Minibinder variants against a Cupriavidus DUF3024 protein

The target is the DUF3024 domain-containing protein from Cupriavidus.

Target sequence: MRLTAQEQYALSKLFRDDDATSVAIRAQIDGLRAKHRIETKVGFLTRIQLSVPLAGMHRRKWDWTFEHVRLEDGGSFACWLEDENAIELDAVTHGGEWPTHFDAAEFRERDAAEILERDPRDPRDR

Starting binder sequence: MSSEEIVELLYKEFEELKKNGGSEERWKFLLFILELIQETDDPEVRRKMFRILHEVAEYFAEKENQ

All structures and changes in binding described here are computed predictions, and none has been measured.

1. What does Q38D, in binder helix 2, do to the starting design? Result: The variant is predicted to bind more tightly and becomes the current lead. Gln38 hydrogen-bonds to target Asp63 and the Lys61 backbone and rests against Trp80. Asp38 trades these contacts for a salt bridge with Lys61, which probably explains the gain, even as binder Leu30 loosens from target His94.

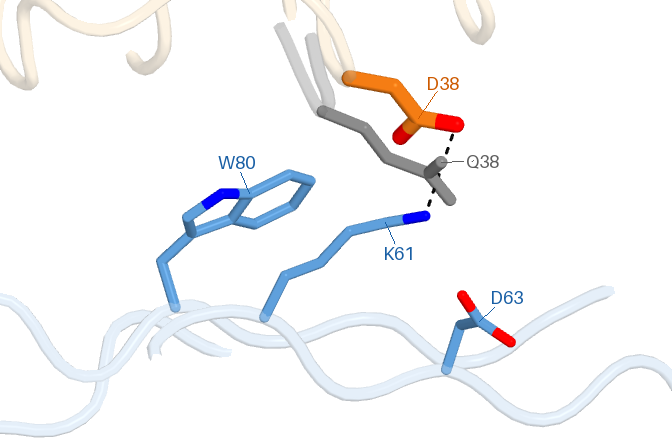
Q38D beside target Lys61, Asp63 and Trp80, with the old side chain gray, the new one orange and target residues blue. Here and below, any dashes link polar atoms that lie close in one sampled model; the text goes by what most predictions agree on, which may be fewer bonds.

2. How does D38E + A61I, spanning helices 2 and 3, fare? Result: It is predicted to bind far more weakly and is dropped. Glu38 keeps the salt bridge to target Lys61 but brings its charge near Asp63. Ile61 adds target Val42 and Glu97 to alanine's contact with Gly96, while binder His54 loses its hydrogen bond to the target's Ala91 backbone. Repulsion, crowding or both could be responsible.

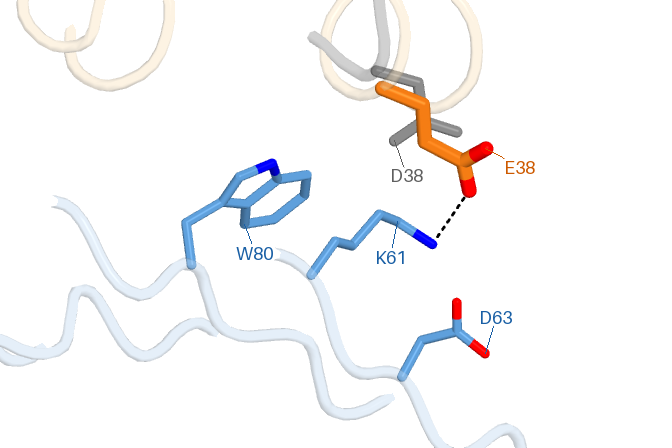
D38E with target Lys61, Asp63 and Trp80.

3. What follows from L31E + R47L, in helices 2 and 3? Result: Much weaker binding is predicted, so the current lead stays. Binder Leu31 has no steady target contact, and binder Arg47 pairs with target Glu88 near the target's own Arg47. The variant cannot be placed reliably on the target, leaving the cause unresolved.

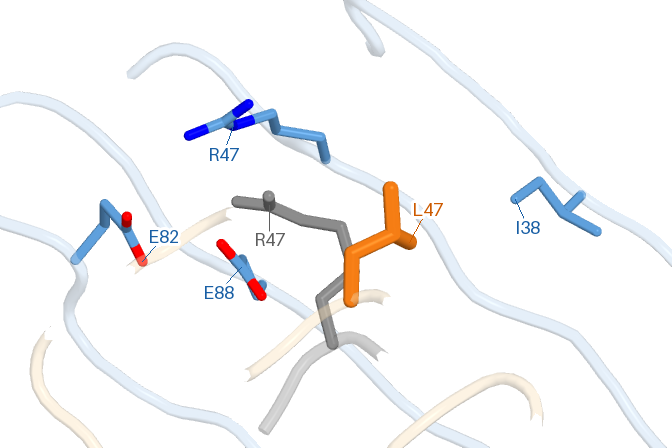
Binder mutation R47L with target Ile38, Arg47, Glu82 and Glu88.

4. What happens with L30H + N65H, in helix 2 and at the end of helix 3? Result: Predicted binding is about the same, and neither mutation is kept. Where Leu30 only grazes target His94, His30 lies against it and hydrogen-bonds to Ser76. His65 preserves asparagine's hydrogen bond to target Glu97. The binder also shifts, gaining a salt bridge from its Arg26 to target Asp73 but losing the contact of its Arg51 with target Ile38, among other changes that may cancel out.

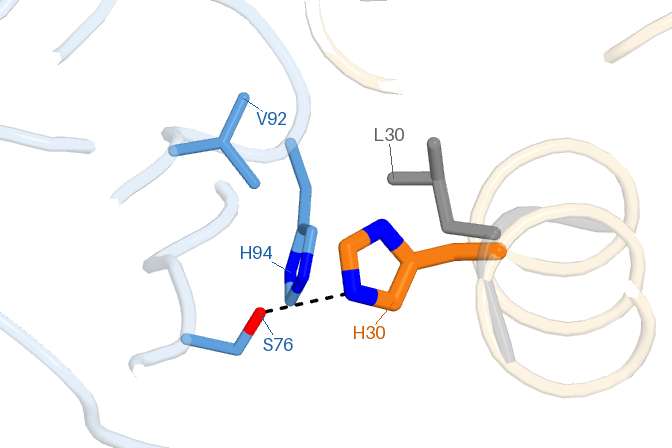
L30H with target Ser76, Val92 and His94, the old binder overlaid on the new pose.

5. How does R51K, in helix 3, compare with the current lead? Result: This variant is predicted to bind more weakly and is set aside. Arg51 leans on target Ile38, whereas lysine only brushes Ile38 and Leu45. Since the charge is unchanged, arginine's longer reach and broad, flat end probably matter here.

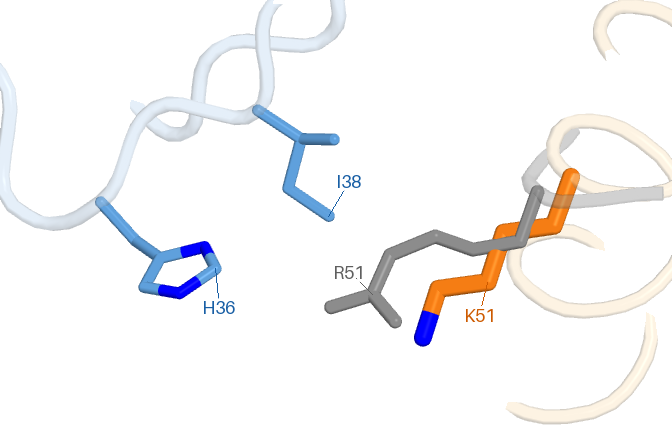
R51K with target His36 and Ile38.

6. What is the effect of L53I, in helix 3? Result: The binder is predicted to bind far more weakly, so Leu53 stays. Leucine sits against target Val92, and the isoleucine variant has no dependable bound arrangement. Branching closer to the backbone may spoil a close fit.

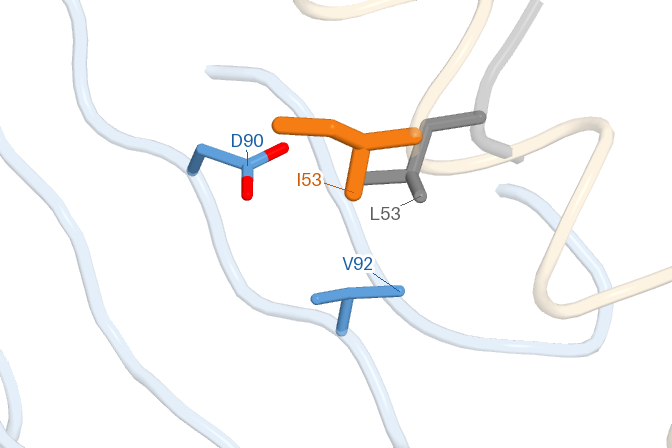
L53I with target Asp90 and Val92.

7. What does L30A do in helix 2? Result: Predicted binding is much weaker, and the mutation is discarded. The variant's position on the target is uncertain, and Leu30's faint contact with target His94 does not explain so large a loss. Histidine is tolerated in variant 4, suggesting that this position needs some bulk.

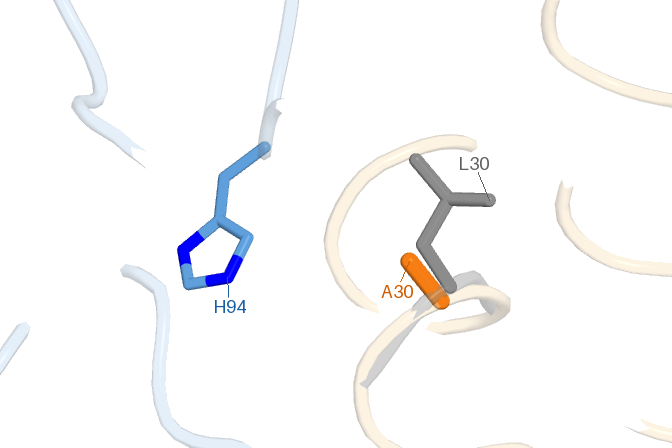
L30A with target His94, the variant overlaid on the earlier design's pose.

8. How does R47T + F50G, both in helix 3, turn out? Result: It is predicted to bind more weakly and is not kept. In a shifted pose, Thr47 replaces the salt bridge to target Glu88 with hydrogen bonds to target Arg47, Glu82 and Glu88. Gly50 scarcely reaches target Leu45, Trp80 and Asp90, which Phe50 covers. Lost packing and glycine's poor support for helices are plausible causes, though neither mutation is tested alone.

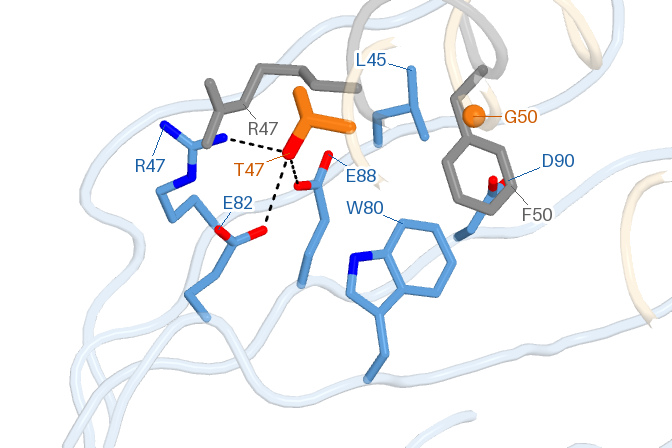
R47T + F50G with target Leu45, Arg47, Trp80, Glu82, Glu88 and Asp90.

9. What comes of D38Y + E62Q, in helices 2 and 3? Result: Weaker binding is predicted, and the current lead stands. Tyr38 hydrogen-bonds to target Asp63 and touches Trp80, but gives up aspartate's salt bridge with Lys61. Gln62 loses glutamate's salt bridge with target Lys41. The new contacts apparently fail to repay the lost charge pairing.

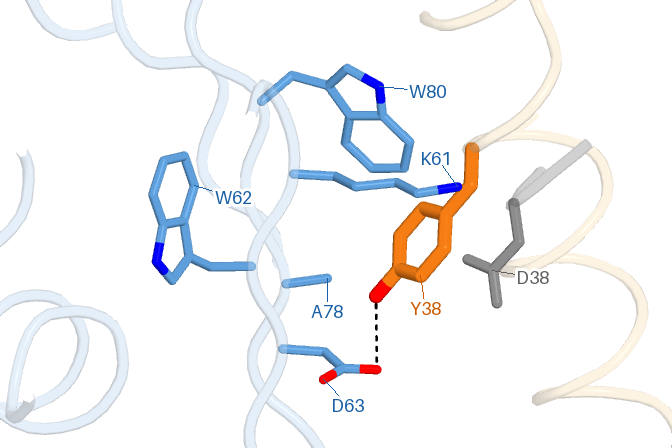
D38Y with target Lys61, Trp62, Asp63, Ala78 and Trp80.

10. How does the binder respond to H54V, in helix 3? Result: It is predicted to bind far more weakly, so His54 is retained. Histidine hydrogen-bonds to target Thr40, Asp90 and the Ala91 backbone while nestling among Val42, Gly43, Phe44, Leu45 and Val92. The variant yields no trustworthy complex, probably because valine's small side chain can neither fill this site nor form hydrogen bonds.

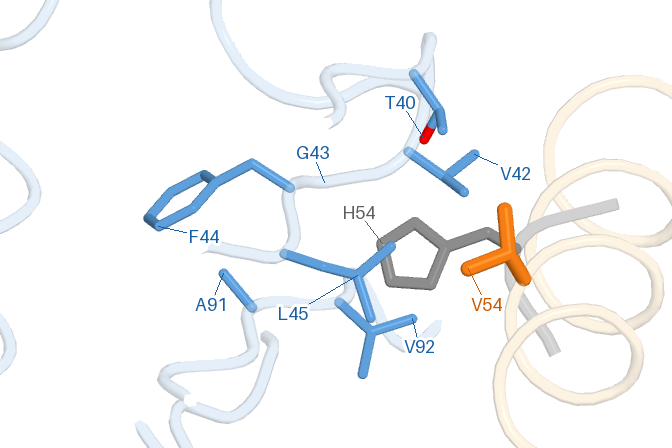
H54V with target Thr40, Val42, Gly43, Phe44, Leu45, Ala91 and Val92.

11. What does W27K + E35N, both in helix 2, change? Result: The variant is predicted to bind far more tightly and becomes the current lead. Trp27 rests on target His94, whereas Lys27 forms a salt bridge with target Asp73, and binder Leu30 and Leu34 now settle against His94. Glu35 skims target Arg124, and Asn35 has no steady partner. The new charge pair and leucine packing likely help, although the mutations' shares cannot be separated.

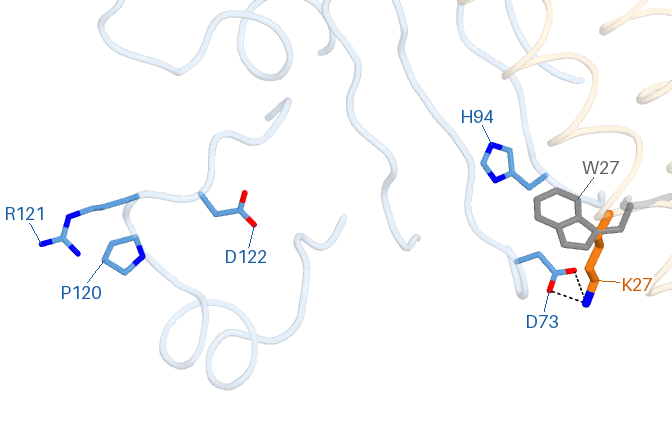
W27K with target Asp73, His94, Pro120, Arg121 and Asp122.

12. How does F50L + F60I, both in helix 3, fare? Result: Tighter binding is predicted, and both mutations are carried forward. Leu50 meets target Leu45, Trp80 and Asp90, just as phenylalanine does. Ile60 lightly touches target Gly95, where Phe60 has no lasting contact. Binder Ala61 gains contact with target Glu97, but binder Glu58 leaves target Thr40 and binder Glu64 nears the like-charged target Asp73. These mixed changes do not clearly explain the gain.

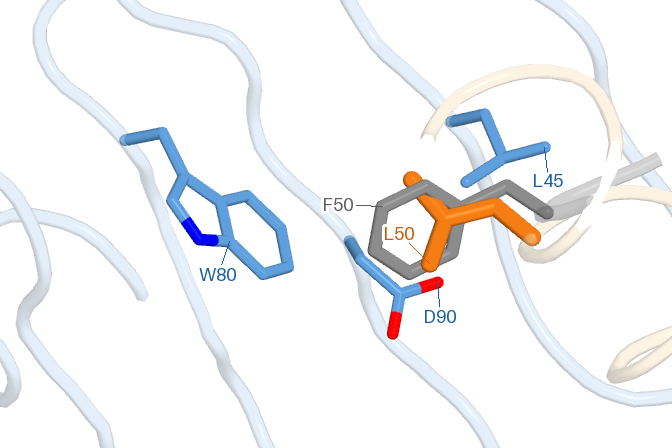
F50L with target Leu45, Trp80 and Asp90.

13. What happens with A57M + A61T, a turn apart in helix 3? Result: This variant is predicted to bind much more weakly and is dropped. Ala57 lies against target Val42, and Ala61 against target Gly96 and Glu97. No reliable binding mode emerges with the larger side chains, suggesting little spare room at one or both sites.

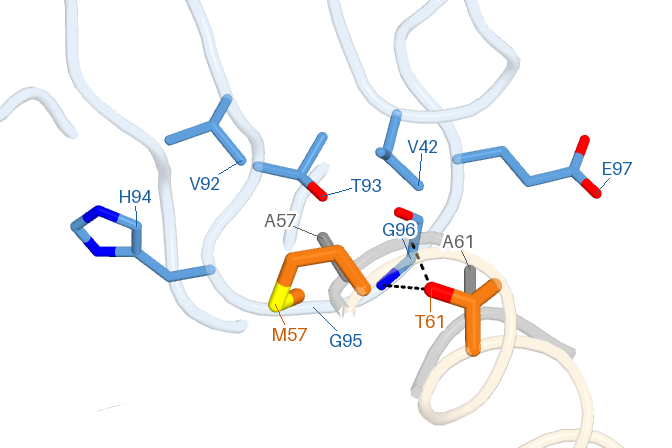
A57M + A61T with target Val42 and the stretch from Val92 to Glu97.

14. What follows from E44D + R47W, early in helix 3? Result: Predicted binding is essentially unchanged, so the current lead stays. Asp44 grazes target Arg47, while Glu44 has no steady contact. Trp47 lies against target Ile38, Leu45, Arg47 and Glu88, removing both arginine's like-charge encounter and its salt bridge. Binder Arg46 now pairs with target Glu88, so the exchange may be roughly even.

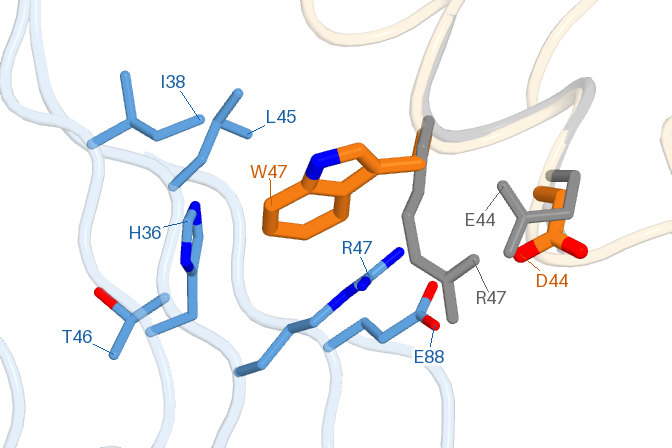
E44D + R47W with target His36, Ile38, Leu45, Thr46, Arg47 and Glu88.

15. What is the effect of E4K, in helix 1? Result: The variant is predicted to bind about as tightly as the current lead and is not adopted. Neither side chain steadily contacts the target, which probably makes the charge reversal unimportant.

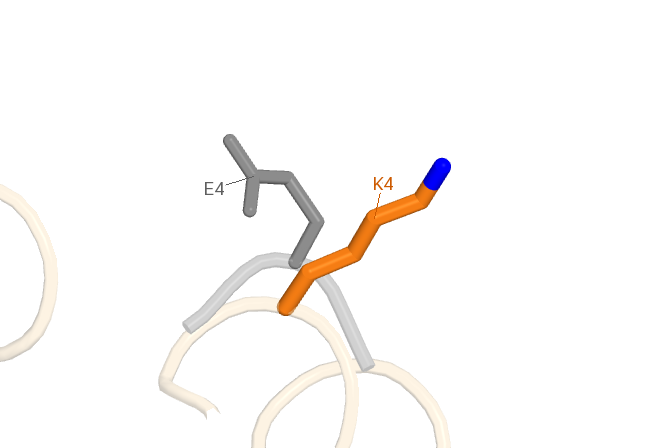
E4K, with no target residue near enough to draw.

16. How does L50I + E64D, both in helix 3, compare? Result: Little change in binding is predicted, and neither mutation is kept. Ile50 retains leucine's contacts with target Leu45, Trp80 and Asp90. Asp64 keeps the hydrogen bond to the target's Gly96 backbone and avoids Asp73, but loses glutamate's contact with Gly95. Binder Arg46 gains a salt bridge to target Glu88 as binder Arg51 leaves target Ile38, so gains and losses seem to balance.

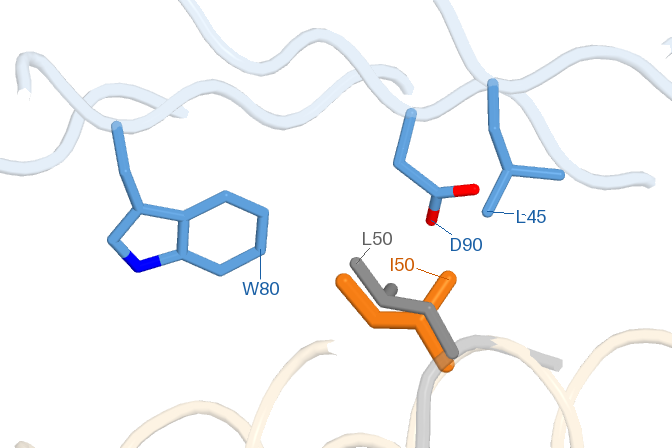
L50I with target Leu45, Trp80 and Asp90.

17. What does A57M do by itself in helix 3? Result: It is predicted to make the binder bind far more weakly, so Ala57 stays. Alanine fits against target Val42, while the methionine variant cannot be positioned with confidence. Crowding is the likely reason, and this mutation could account for variant 13 without any effect from A61T.

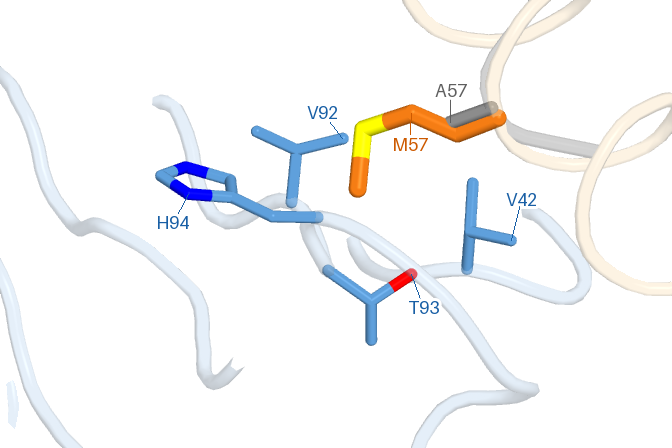
A57M with target Val42, Val92, Thr93 and His94, the variant overlaid on the earlier design's pose.

18. What comes of D41T + E55A, in a binder loop and helix 3? Result: Predicted binding stays about level, and the current lead is unchanged. Thr41 just reaches target Arg59, while binder Asp41, Glu55 and Ala55 have no steady target contacts. Both positions appear peripheral.

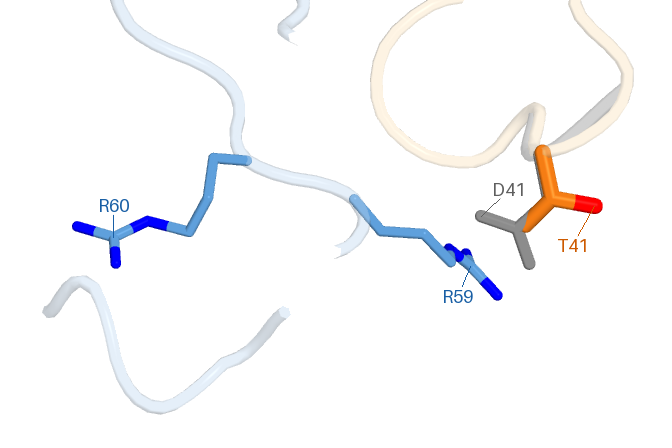
D41T with target Arg59 and Arg60.

The best design overall is variant 12, carrying W27K + E35N + Q38D + F50L + F60I. It is predicted to bind far more tightly than the starting design, with a confidently modelled interface.

Final sequence: MSSEEIVELLYKEFEELKKNGGSEERKKFLLFILNLIDETDDPEVRRKMLRILHEVAEYIAEKENQ

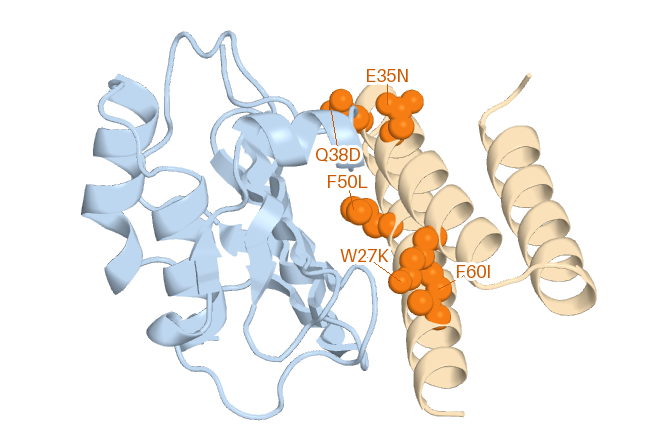
The final complex, with the target pale blue, the binder pale orange and side chains that differ from the start as orange spheres.

The predictions favor a binder whose helix 3 fits closely against the target's strands. That means histidine at 54 to hydrogen-bond with target Thr40 and Asp90, leucine at 53 against target Val92, a small alanine at 57 against target Val42, and arginine at 51 reaching target Ile38. Binder position 50 suits a hydrophobic side chain such as leucine or isoleucine, while 47 accommodates arginine or tryptophan.

On helix 2, they favor complementary charges, with Asp38 facing target Lys61 and, on the evidence of a paired mutation, Lys27 facing target Asp73. Binder Leu30 and Leu34 supply packing against target His94. The changes to avoid are added bulk at 57, alanine at 30, isoleucine at 53, valine at 54 and lysine at 51. Glutamate or tyrosine at 38, glycine at 50 and isoleucine at 61 are also suspect, though each is seen only alongside another mutation.